Biochemist: A tryptophan sits on a strand in the binding site of our target, ribosomal silencing factor RsfS. Facing it is a 71-residue minibinder.

The target sequence is: MNSYLRTANNPASHVIETLNDLKAQDVRTLDVSQQSSFTDFMVISTGSSTRHVSAIVDAIVLSAKHRGARVLGVEGQKAAEWVLIDLGDVVVHVMQRTAREFYDLERLWGMGANQQQAV

The starting binder is: MSEKEREEKKNAFILEKFLGWFIRRIKHNGKKGSELILDEFINFVERLGGNISFEIFIEAIKELKEVIKKQ

This is the structural model for those sequences.
């Protein structure tokens, strides 16, 4: 019944666009709105190196600021192995492959590929 | 190191990474939102499947409590 919501800007869509522009790999979007009162989407992606992860993180932060979105926090940018970017309604994870496979964050929300919310 | 210990260390790091997220929500919502944030933290720890040491869980709760007191 929410046709308006299907046509509205999804806050994760701008993040996904930036990730694609920067050639991030394996972008996954999880709708966590039923498990969290304080965020709606968790976007998980992979960068190929510390430099690539850092560039993706910088682009996401810059894009959010240009849209007038708040950047509430950035965790882990120094090591650039797993960076968490808190945008409020969207939480973004930019991870090197080894960190992504090891921590397996997608499993924590009881979801698999079936819960992926496409842009 | 045992498989259990490895899993517990992995989950401790995951919790530490997300702890900043919970702290920011307390700071932005003040004391009024803290009960919901703590409930969500407990649910998050439950998703880790109980493979986190009691001491790590208690330390995280104490840190969240200290942040709430400063609001």
């Amino acid at each position: 019944m929410n046709s308006y919501l299907r046509t509205a800007n999804n806050p994760a869509s701008h993040v996904i666009e930036t990730l694609n522009d920067l050639k991030a790999q394996d972008v996954r979007t999880l709708d966590v709105s039923q498990q969290s009162s304080f965020t709606d989407f968790m976007v998980i992606s992979t960068g190929s190196s510390t430099r690539h992860v850092s560039a993706i993180v910088d682009a996401i932060v810059l894009s959010a600021k240009h849209r007038g979105a708040r950047v509430l926090g950035v965790e882990g940018q120094k090591a650039a192995e797993w960076v968490l970017i808190d945008l409020g309604d969207v939480v973004v994870h930019v991870m090197q492959r080894t960190a992504r496979e090891f921590y397996d964050l997608e499993r924590l929300w009881g979801m698999g590929a079936n819960q992926q919310q496409a842009v | 190191m045992s498989e259990k210990e490895r899993e517990e260390k992995k989950n401790a790091f995951i919790l530490e990474k997300f702890l900043g997220w919970f702290i920011r929500r307390i700071k932005h919502n003040g004391k009024k939102g803290s009960e919901l944030i703590l409930d969500e933290f407990i649910n998050f720890v439950e998703r880790l499947g109980g493979n986190i040491s009691f001491e790590i869980f208690i330390e995280a709760i104490k840190e969240l409590k200290e942040v709430i007191k400063k609001q």

How do they meet?

Structural biologist: The binder's first helix crosses that tryptophan, Trp82, while its second reaches target Phe38, Leu108 and Trp109. All structures and outcomes here are computed, with no binding measured.

Biochemist: What happens to binding with the binder edit p.Lys17Met?

Structural biologist: Predicted binding increases. In the first helix, Lys17 hydrogen-bonds to the backbone of target Trp82 and lies against Trp82 and Leu84. Methionine gives up that bond and rests on target Glu75, Gly76 and Trp82, so an uncharged chain may suit this spot better. This becomes the working design.

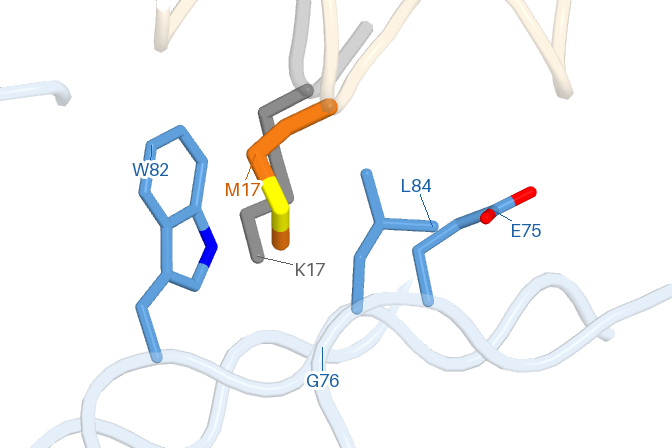
The p.Lys17Met edit, with the old side chain gray, the new one orange, and target Glu75, Gly76, Trp82 and Leu84 blue. Dashes in these pictures mark polar contacts in a single prediction; some don't hold up in repeat predictions, and the text doesn't count them.

Biochemist: Any binding penalty from p.Lys10Phe + p.Phe13Met?

Structural biologist: Yes, a large predicted penalty. Phe10 keeps lysine's partners, target Phe102 and Tyr103, but Met13 loses target Trp82. Binder Arg24 also loses its salt bridge to target Asp86. The trial cannot separate the two edits.

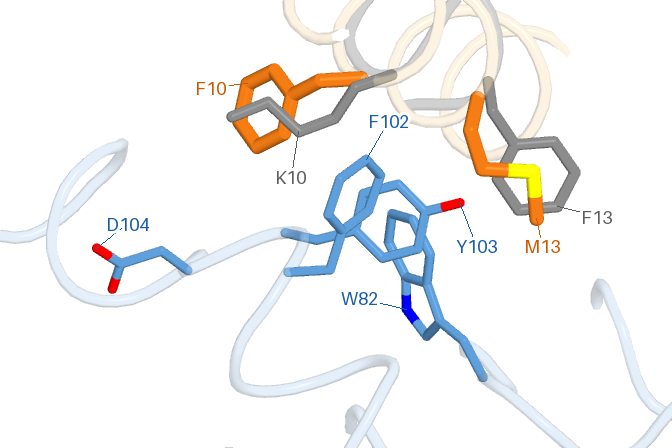
The p.Lys10Phe + p.Phe13Met edits beside target Trp82, Phe102 and Tyr103.

Biochemist: Assume p.Trp21His is introduced. Is binding predicted to drop?

Structural biologist: Yes, it's predicted to drop sharply. Trp21, in the first helix, rests on target Phe38 and Thr39. Histidine meets target Phe38, Leu84 and Asp86, hydrogen-bonding to the last. That bond may not repay the loss of a large nonpolar surface.

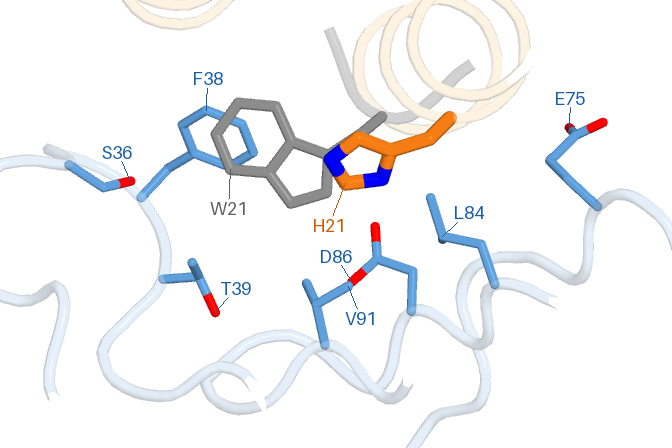
The p.Trp21His edit among target Phe38, Thr39, Leu84 and Asp86.

Biochemist: What does p.Phe13Val + p.Phe18Tyr do to binding?

Structural biologist: Modelled binding decreases. Binder Phe18 nestles among target Met42, Trp82, Leu84, His93 and Trp109. Tyrosine keeps them all and adds hydrogen bonds to His93 and Trp109, but burying its hydroxyl may be costly. Val13 also loses target Trp82.

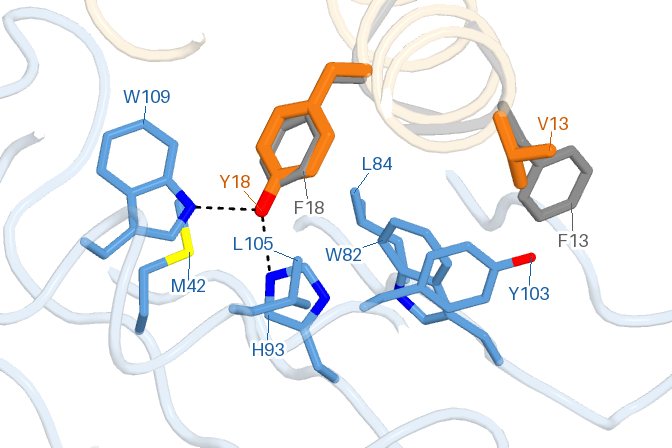
The p.Phe13Val + p.Phe18Tyr edits with target Trp82, His93, Tyr103 and Trp109.

Biochemist: Is there a penalty for p.Trp21Lys + p.Leu48Asp?

Structural biologist: Yes, a heavy one is predicted. Lys21 trades target Phe38 and Thr39 for Leu84 and Asp86. In the second helix, Asp48 hardly reaches target Leu108, where leucine rests. Both edits put charge near nonpolar surface, a plausible cost.

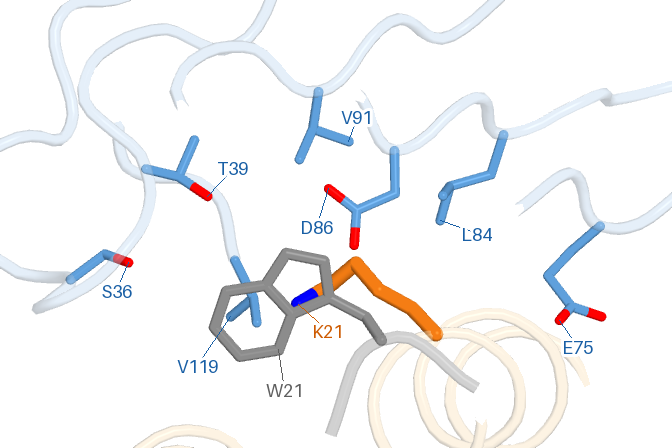
The p.Trp21Lys edit near target Thr39, Leu84 and Asp86.

Biochemist: Suppose we have p.Phe18Tyr + p.Gly33Asp. Should binding fall?

Structural biologist: Yes, it's predicted to fall. Tyr18 again hydrogen-bonds to target His93 and Trp109, this time losing Met42 and Leu84. Gly33 grazes target Phe38, while Asp33 has no steady partner. Tyrosine is the shared suspect, though it isn't tested alone.

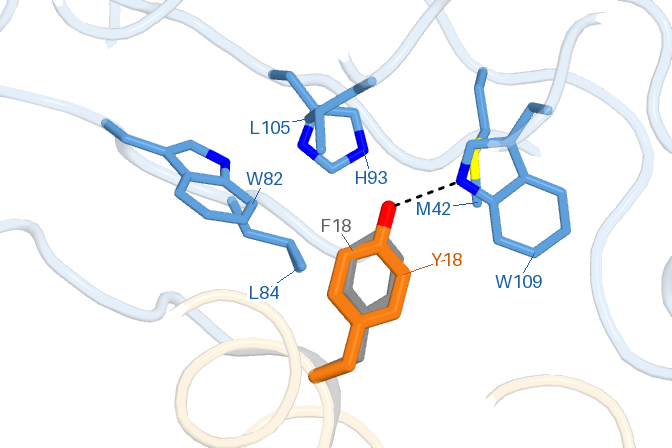
The p.Phe18Tyr edit among target Met42, Leu84, His93 and Trp109.

Biochemist: How does binding respond to p.Gly33Val + p.Leu48Ile?

Structural biologist: It decreases in the prediction. Val33 gains contact with target Phe38, but binder Trp21 loses it, and Ile48 only brushes target Leu108. Isoleucine is as greasy as leucine, so shape may matter there.

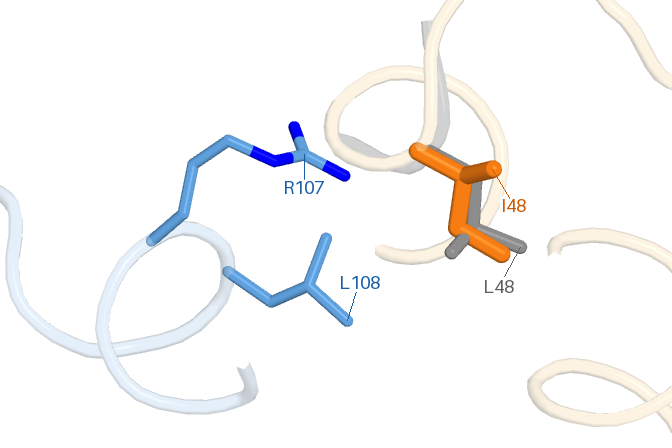
The p.Leu48Ile edit beside target Arg107 and Leu108.

Biochemist: Any binding cost to p.Phe18Leu + p.Glu40Lys?

Structural biologist: Yes, a large computed cost. Of phenylalanine's pocket, Leu18 retains only target Trp109. In the second helix, Glu40 hydrogen-bonds to target Ser36 and the Ser37 backbone, whereas Lys40 simply leans on Phe38. An underfilled pocket and lost bonds could both contribute.

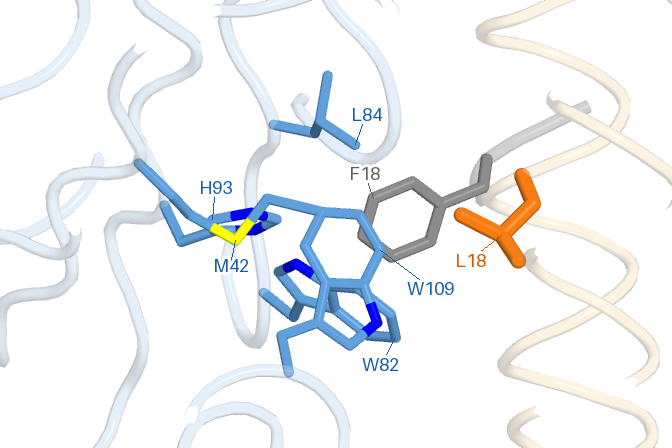
The p.Phe18Leu edit among target Met42, Trp82, Leu84, His93 and Trp109.

Biochemist: Assume p.Gly33Ala + p.Glu40Phe. Is a drop predicted?

Structural biologist: Yes, a steep drop is predicted. Ala33 makes no lasting contact. Phe40 touches target Ser36, Phe38 and Trp109 but cannot make glutamate's hydrogen bonds. A bulky ring may suit the target's serine loop poorly.

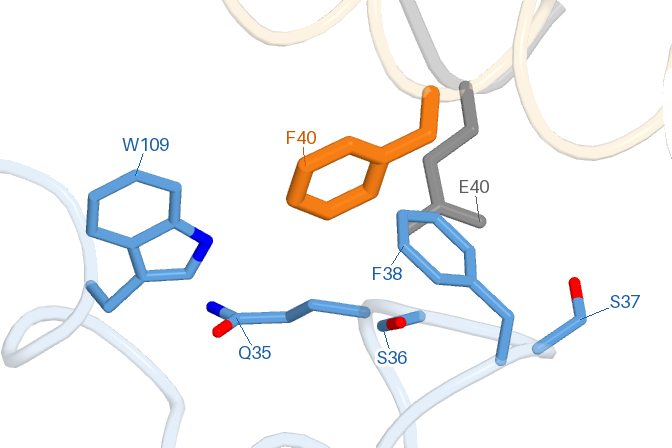
The p.Glu40Phe edit with target Ser36, Ser37, Phe38 and Trp109.

Biochemist: What happens with p.His28Leu + p.Glu40Gln?

Structural biologist: Predicted binding increases. His28 has no steady partner, and leucine just reaches target Leu72. Gln40 lies against target Ser36 and Phe38 without glutamate's hydrogen bonds, so those appear dispensable. Binder Trp21 also gains target Ser36, Met42 and Val91. Neither edit earns sole credit, and both join the working design.

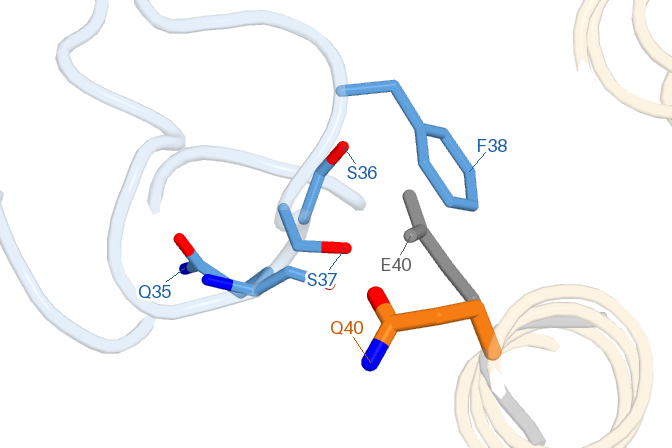
The p.Glu40Gln edit beside target Ser36, Ser37 and Phe38.

Biochemist: Any penalty from p.Phe13Val + p.Arg24Leu?

Structural biologist: Yes, a severe one is expected. Leu24 keeps arginine's contacts with target Leu72, Gly73 and Asp86, but not its salt bridges to Glu75 and Asp86. Those acids probably favor a positive neighbor, though Val13 also loses target Trp82.

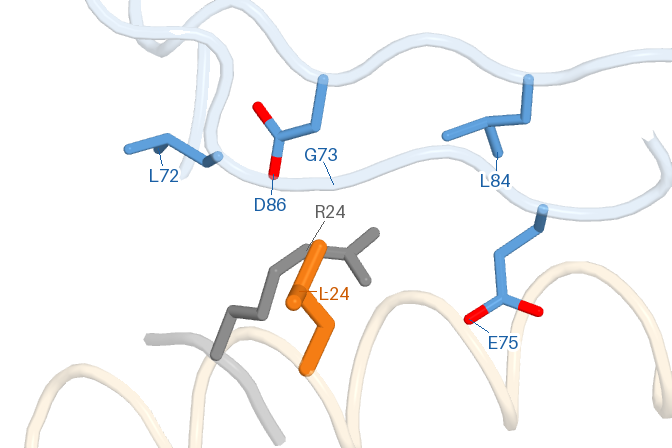
The p.Arg24Leu edit near target Leu72, Gly73, Glu75 and Asp86.

Biochemist: Given p.Phe13Leu + p.Ile37Val, would binding drop?

Structural biologist: No, it's predicted to stay about level. Leu13 keeps target Tyr103 and loses Trp82, while Val37 still meets target Phe38. Losing that Trp82 contact therefore seems an unlikely explanation for earlier penalties. The working design is unchanged.

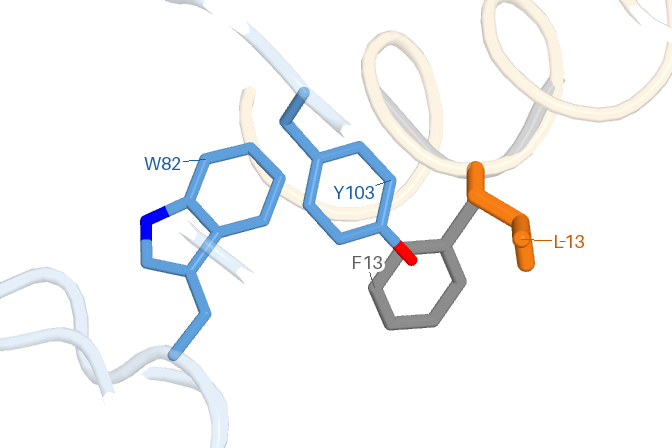
The p.Phe13Leu edit beside target Trp82 and Tyr103.

Biochemist: What becomes of binding with p.Gly20Asp + p.Arg25Phe?

Structural biologist: Predicted binding decreases greatly. The variant cannot be placed reliably, so its contacts are unknown. Beforehand, Gly20 skims target Glu75 and Arg25 forms a salt bridge with target Asp86. Adding an acid and removing a base may disfavor this acidic patch.

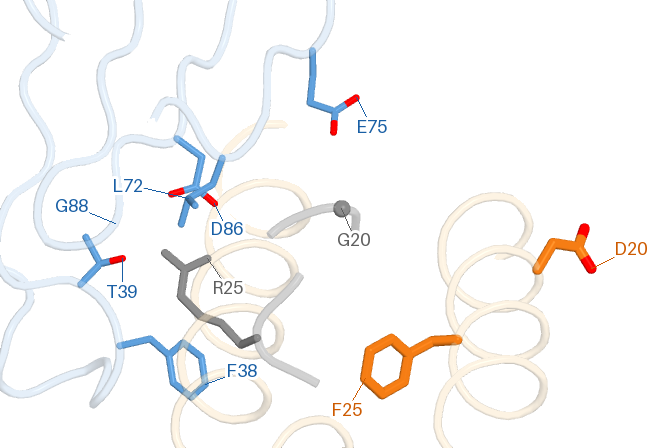
The p.Gly20Asp + p.Arg25Phe variant laid onto the working design's pose, with target Phe38, Glu75 and Asp86.

Biochemist: Does p.Arg24Tyr carry a penalty?

Structural biologist: Yes, a large one in the model. Tyrosine lies along target Gly73, Val74 and Glu75 and hydrogen-bonds to the Val74 backbone, but arginine's salt bridges vanish. This isolated edit strengthens the case for positive charge here.

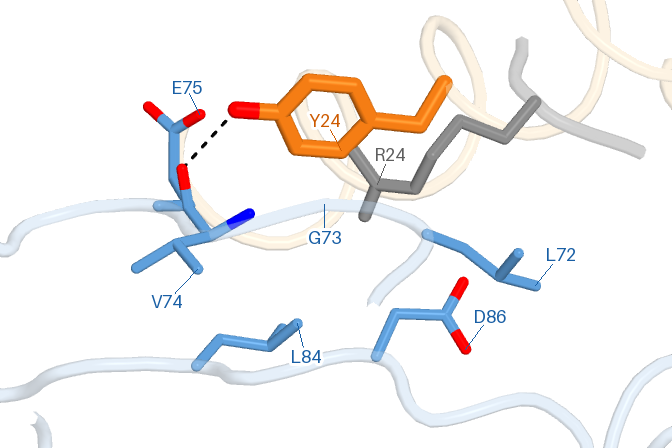
The p.Arg24Tyr edit with target Gly73, Val74, Glu75 and Asp86.

Biochemist: Assume p.Arg25Phe alone. Is binding expected to drop?

Structural biologist: Yes, it's expected to drop. Phenylalanine contacts target Ser37 and Phe38, but forfeits arginine's salt bridge to Asp86 and hydrogen bonds to Thr39 and the Gly88 backbone. Packing apparently cannot replace that network. The larger loss earlier suggests that binder Asp20 adds its own cost.

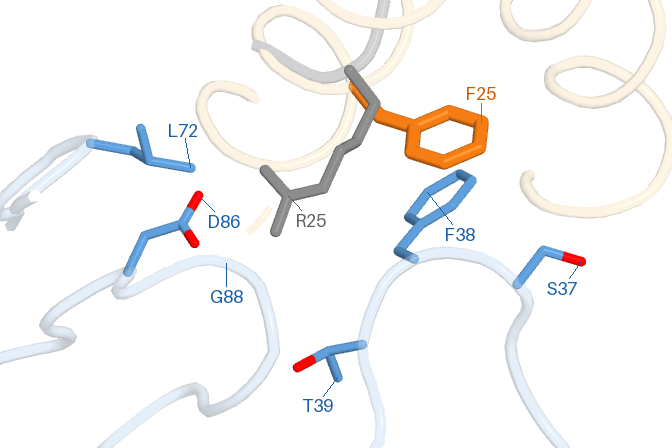
The p.Arg25Phe edit near target Phe38, Thr39, Asp86 and Gly88.

Biochemist: What does p.Lys10Phe + p.Phe18Leu do?

Structural biologist: Computed binding decreases sharply. No dependable pose emerges, so contacts cannot explain it. Lys10 otherwise lies on target Phe102 and Tyr103, and Phe18 fills the pocket by target Trp82. Each edit also appears in an earlier pair that fares badly.

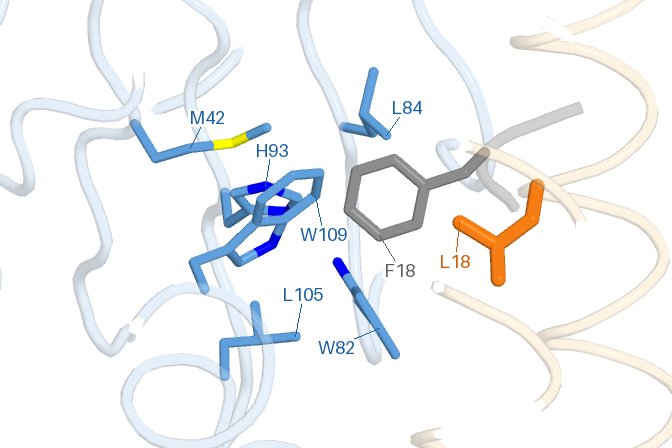
The p.Phe18Leu edit with target Met42, Trp82, His93 and Trp109.

Biochemist: Any binding penalty from p.Phe13Gly + p.Trp21Met?

Structural biologist: None; it's a predicted bonus. Gly13 nearly lets go of target Trp82 and Tyr103, while binder Ile14 gains target Leu105 and Leu108. Met21 exchanges tryptophan's broad footprint for target Phe38, Leu84 and Asp86. Histidine has those same partners, so methionine's flexible, nonpolar chain may be what suits them, though neither edit is isolated. Binder Arg24 loses its bridge to target Asp86, which thus seems expendable. Both edits enter the working design.

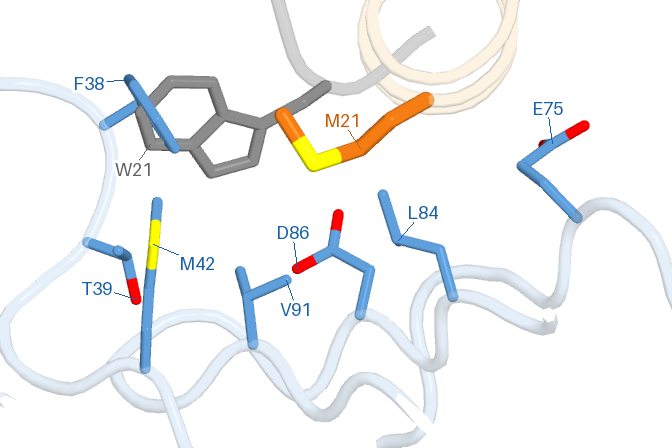
The p.Trp21Met edit among target Phe38, Met42, Leu84 and Asp86.

Biochemist: Suppose p.Asp39Asn is introduced. Does binding fall?

Structural biologist: No, it's predicted to hold roughly steady. Either side chain scarcely reaches target Ser37, so the charge probably matters little. The edit isn't kept.

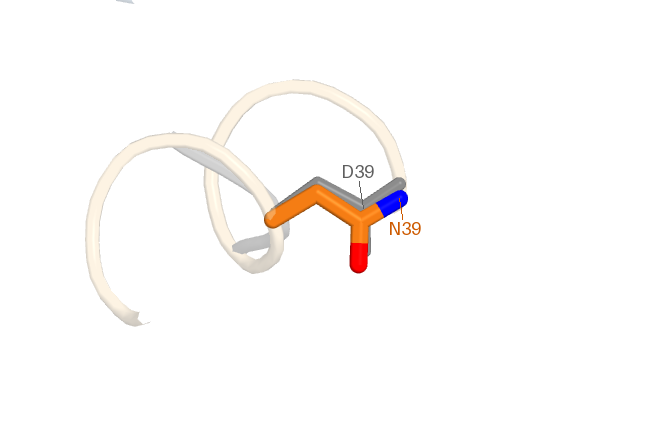
The p.Asp39Asn edit, with no target residue close enough to draw.

Biochemist: What happens to binding with p.Lys10Arg + p.Arg47Ala?

Structural biologist: Predicted binding essentially stays put. Arg10 adds a hydrogen bond to the backbone of target Phe102 but remains near the like-charged Arg107. Ala47 keeps target Trp109 while losing Gln35 and a bond to the Leu108 backbone. The effects may cancel or both be small, and neither edit is kept.

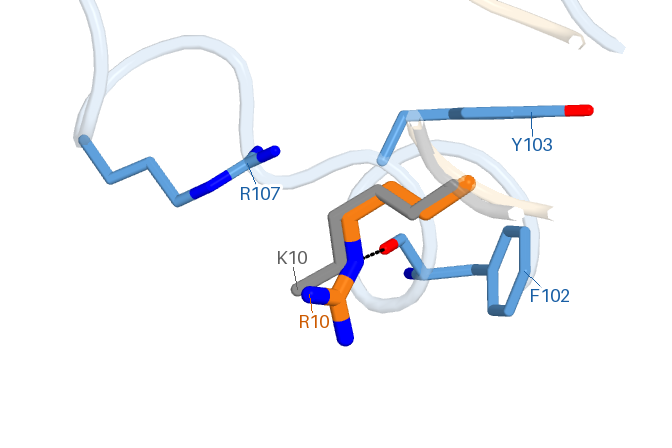
The p.Lys10Arg edit beside target Phe102, Tyr103 and Arg107.

Biochemist: Which design comes out best overall?

Structural biologist: The one carrying p.Phe13Gly + p.Lys17Met + p.Trp21Met + p.His28Leu + p.Glu40Gln. It is predicted to bind far better than the start, with a confidently modelled interface.

Its sequence is: MSEKEREEKKNAGILEMFLGMFIRRIKLNGKKGSELILDQFINFVERLGGNISFEIFIEAIKELKEVIKKQ

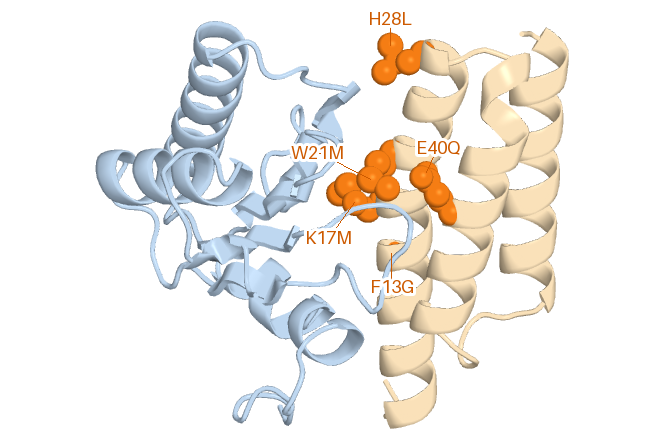
The whole final complex, target pale blue and binder pale orange, with side chains that differ from the start as orange spheres.

Biochemist: So what does this target want from a binder?

Structural biologist: The predictions favor a nonpolar face on the first helix. Binder Phe18 fills the pocket lined by target Trp82, His93 and Trp109, flanked by binder Ile14, Met17 and Met21, while position 13 needs no large side chain. Beside that face they favor arginines, with binder Arg24 pairing with target Glu75 and binder Arg25 with target Asp86. On the second helix, they favor neutral, polar Gln40 at the target's serine loop and Leu48 against target Leu108, with the unedited binder Phe44 covering target Phe38 and Trp109.

They disfavor aromatic replacements for either arginine, and histidine at binder position 21. Less certainly, since these come from paired edits, they disfavor phenylalanine at 10, leucine or tyrosine at 18, aspartate at 20, lysine at 21, lysine or phenylalanine at 40, and aspartate or isoleucine at 48. Throughout, matching shape and charge appears to count for more than adding a hydrogen bond.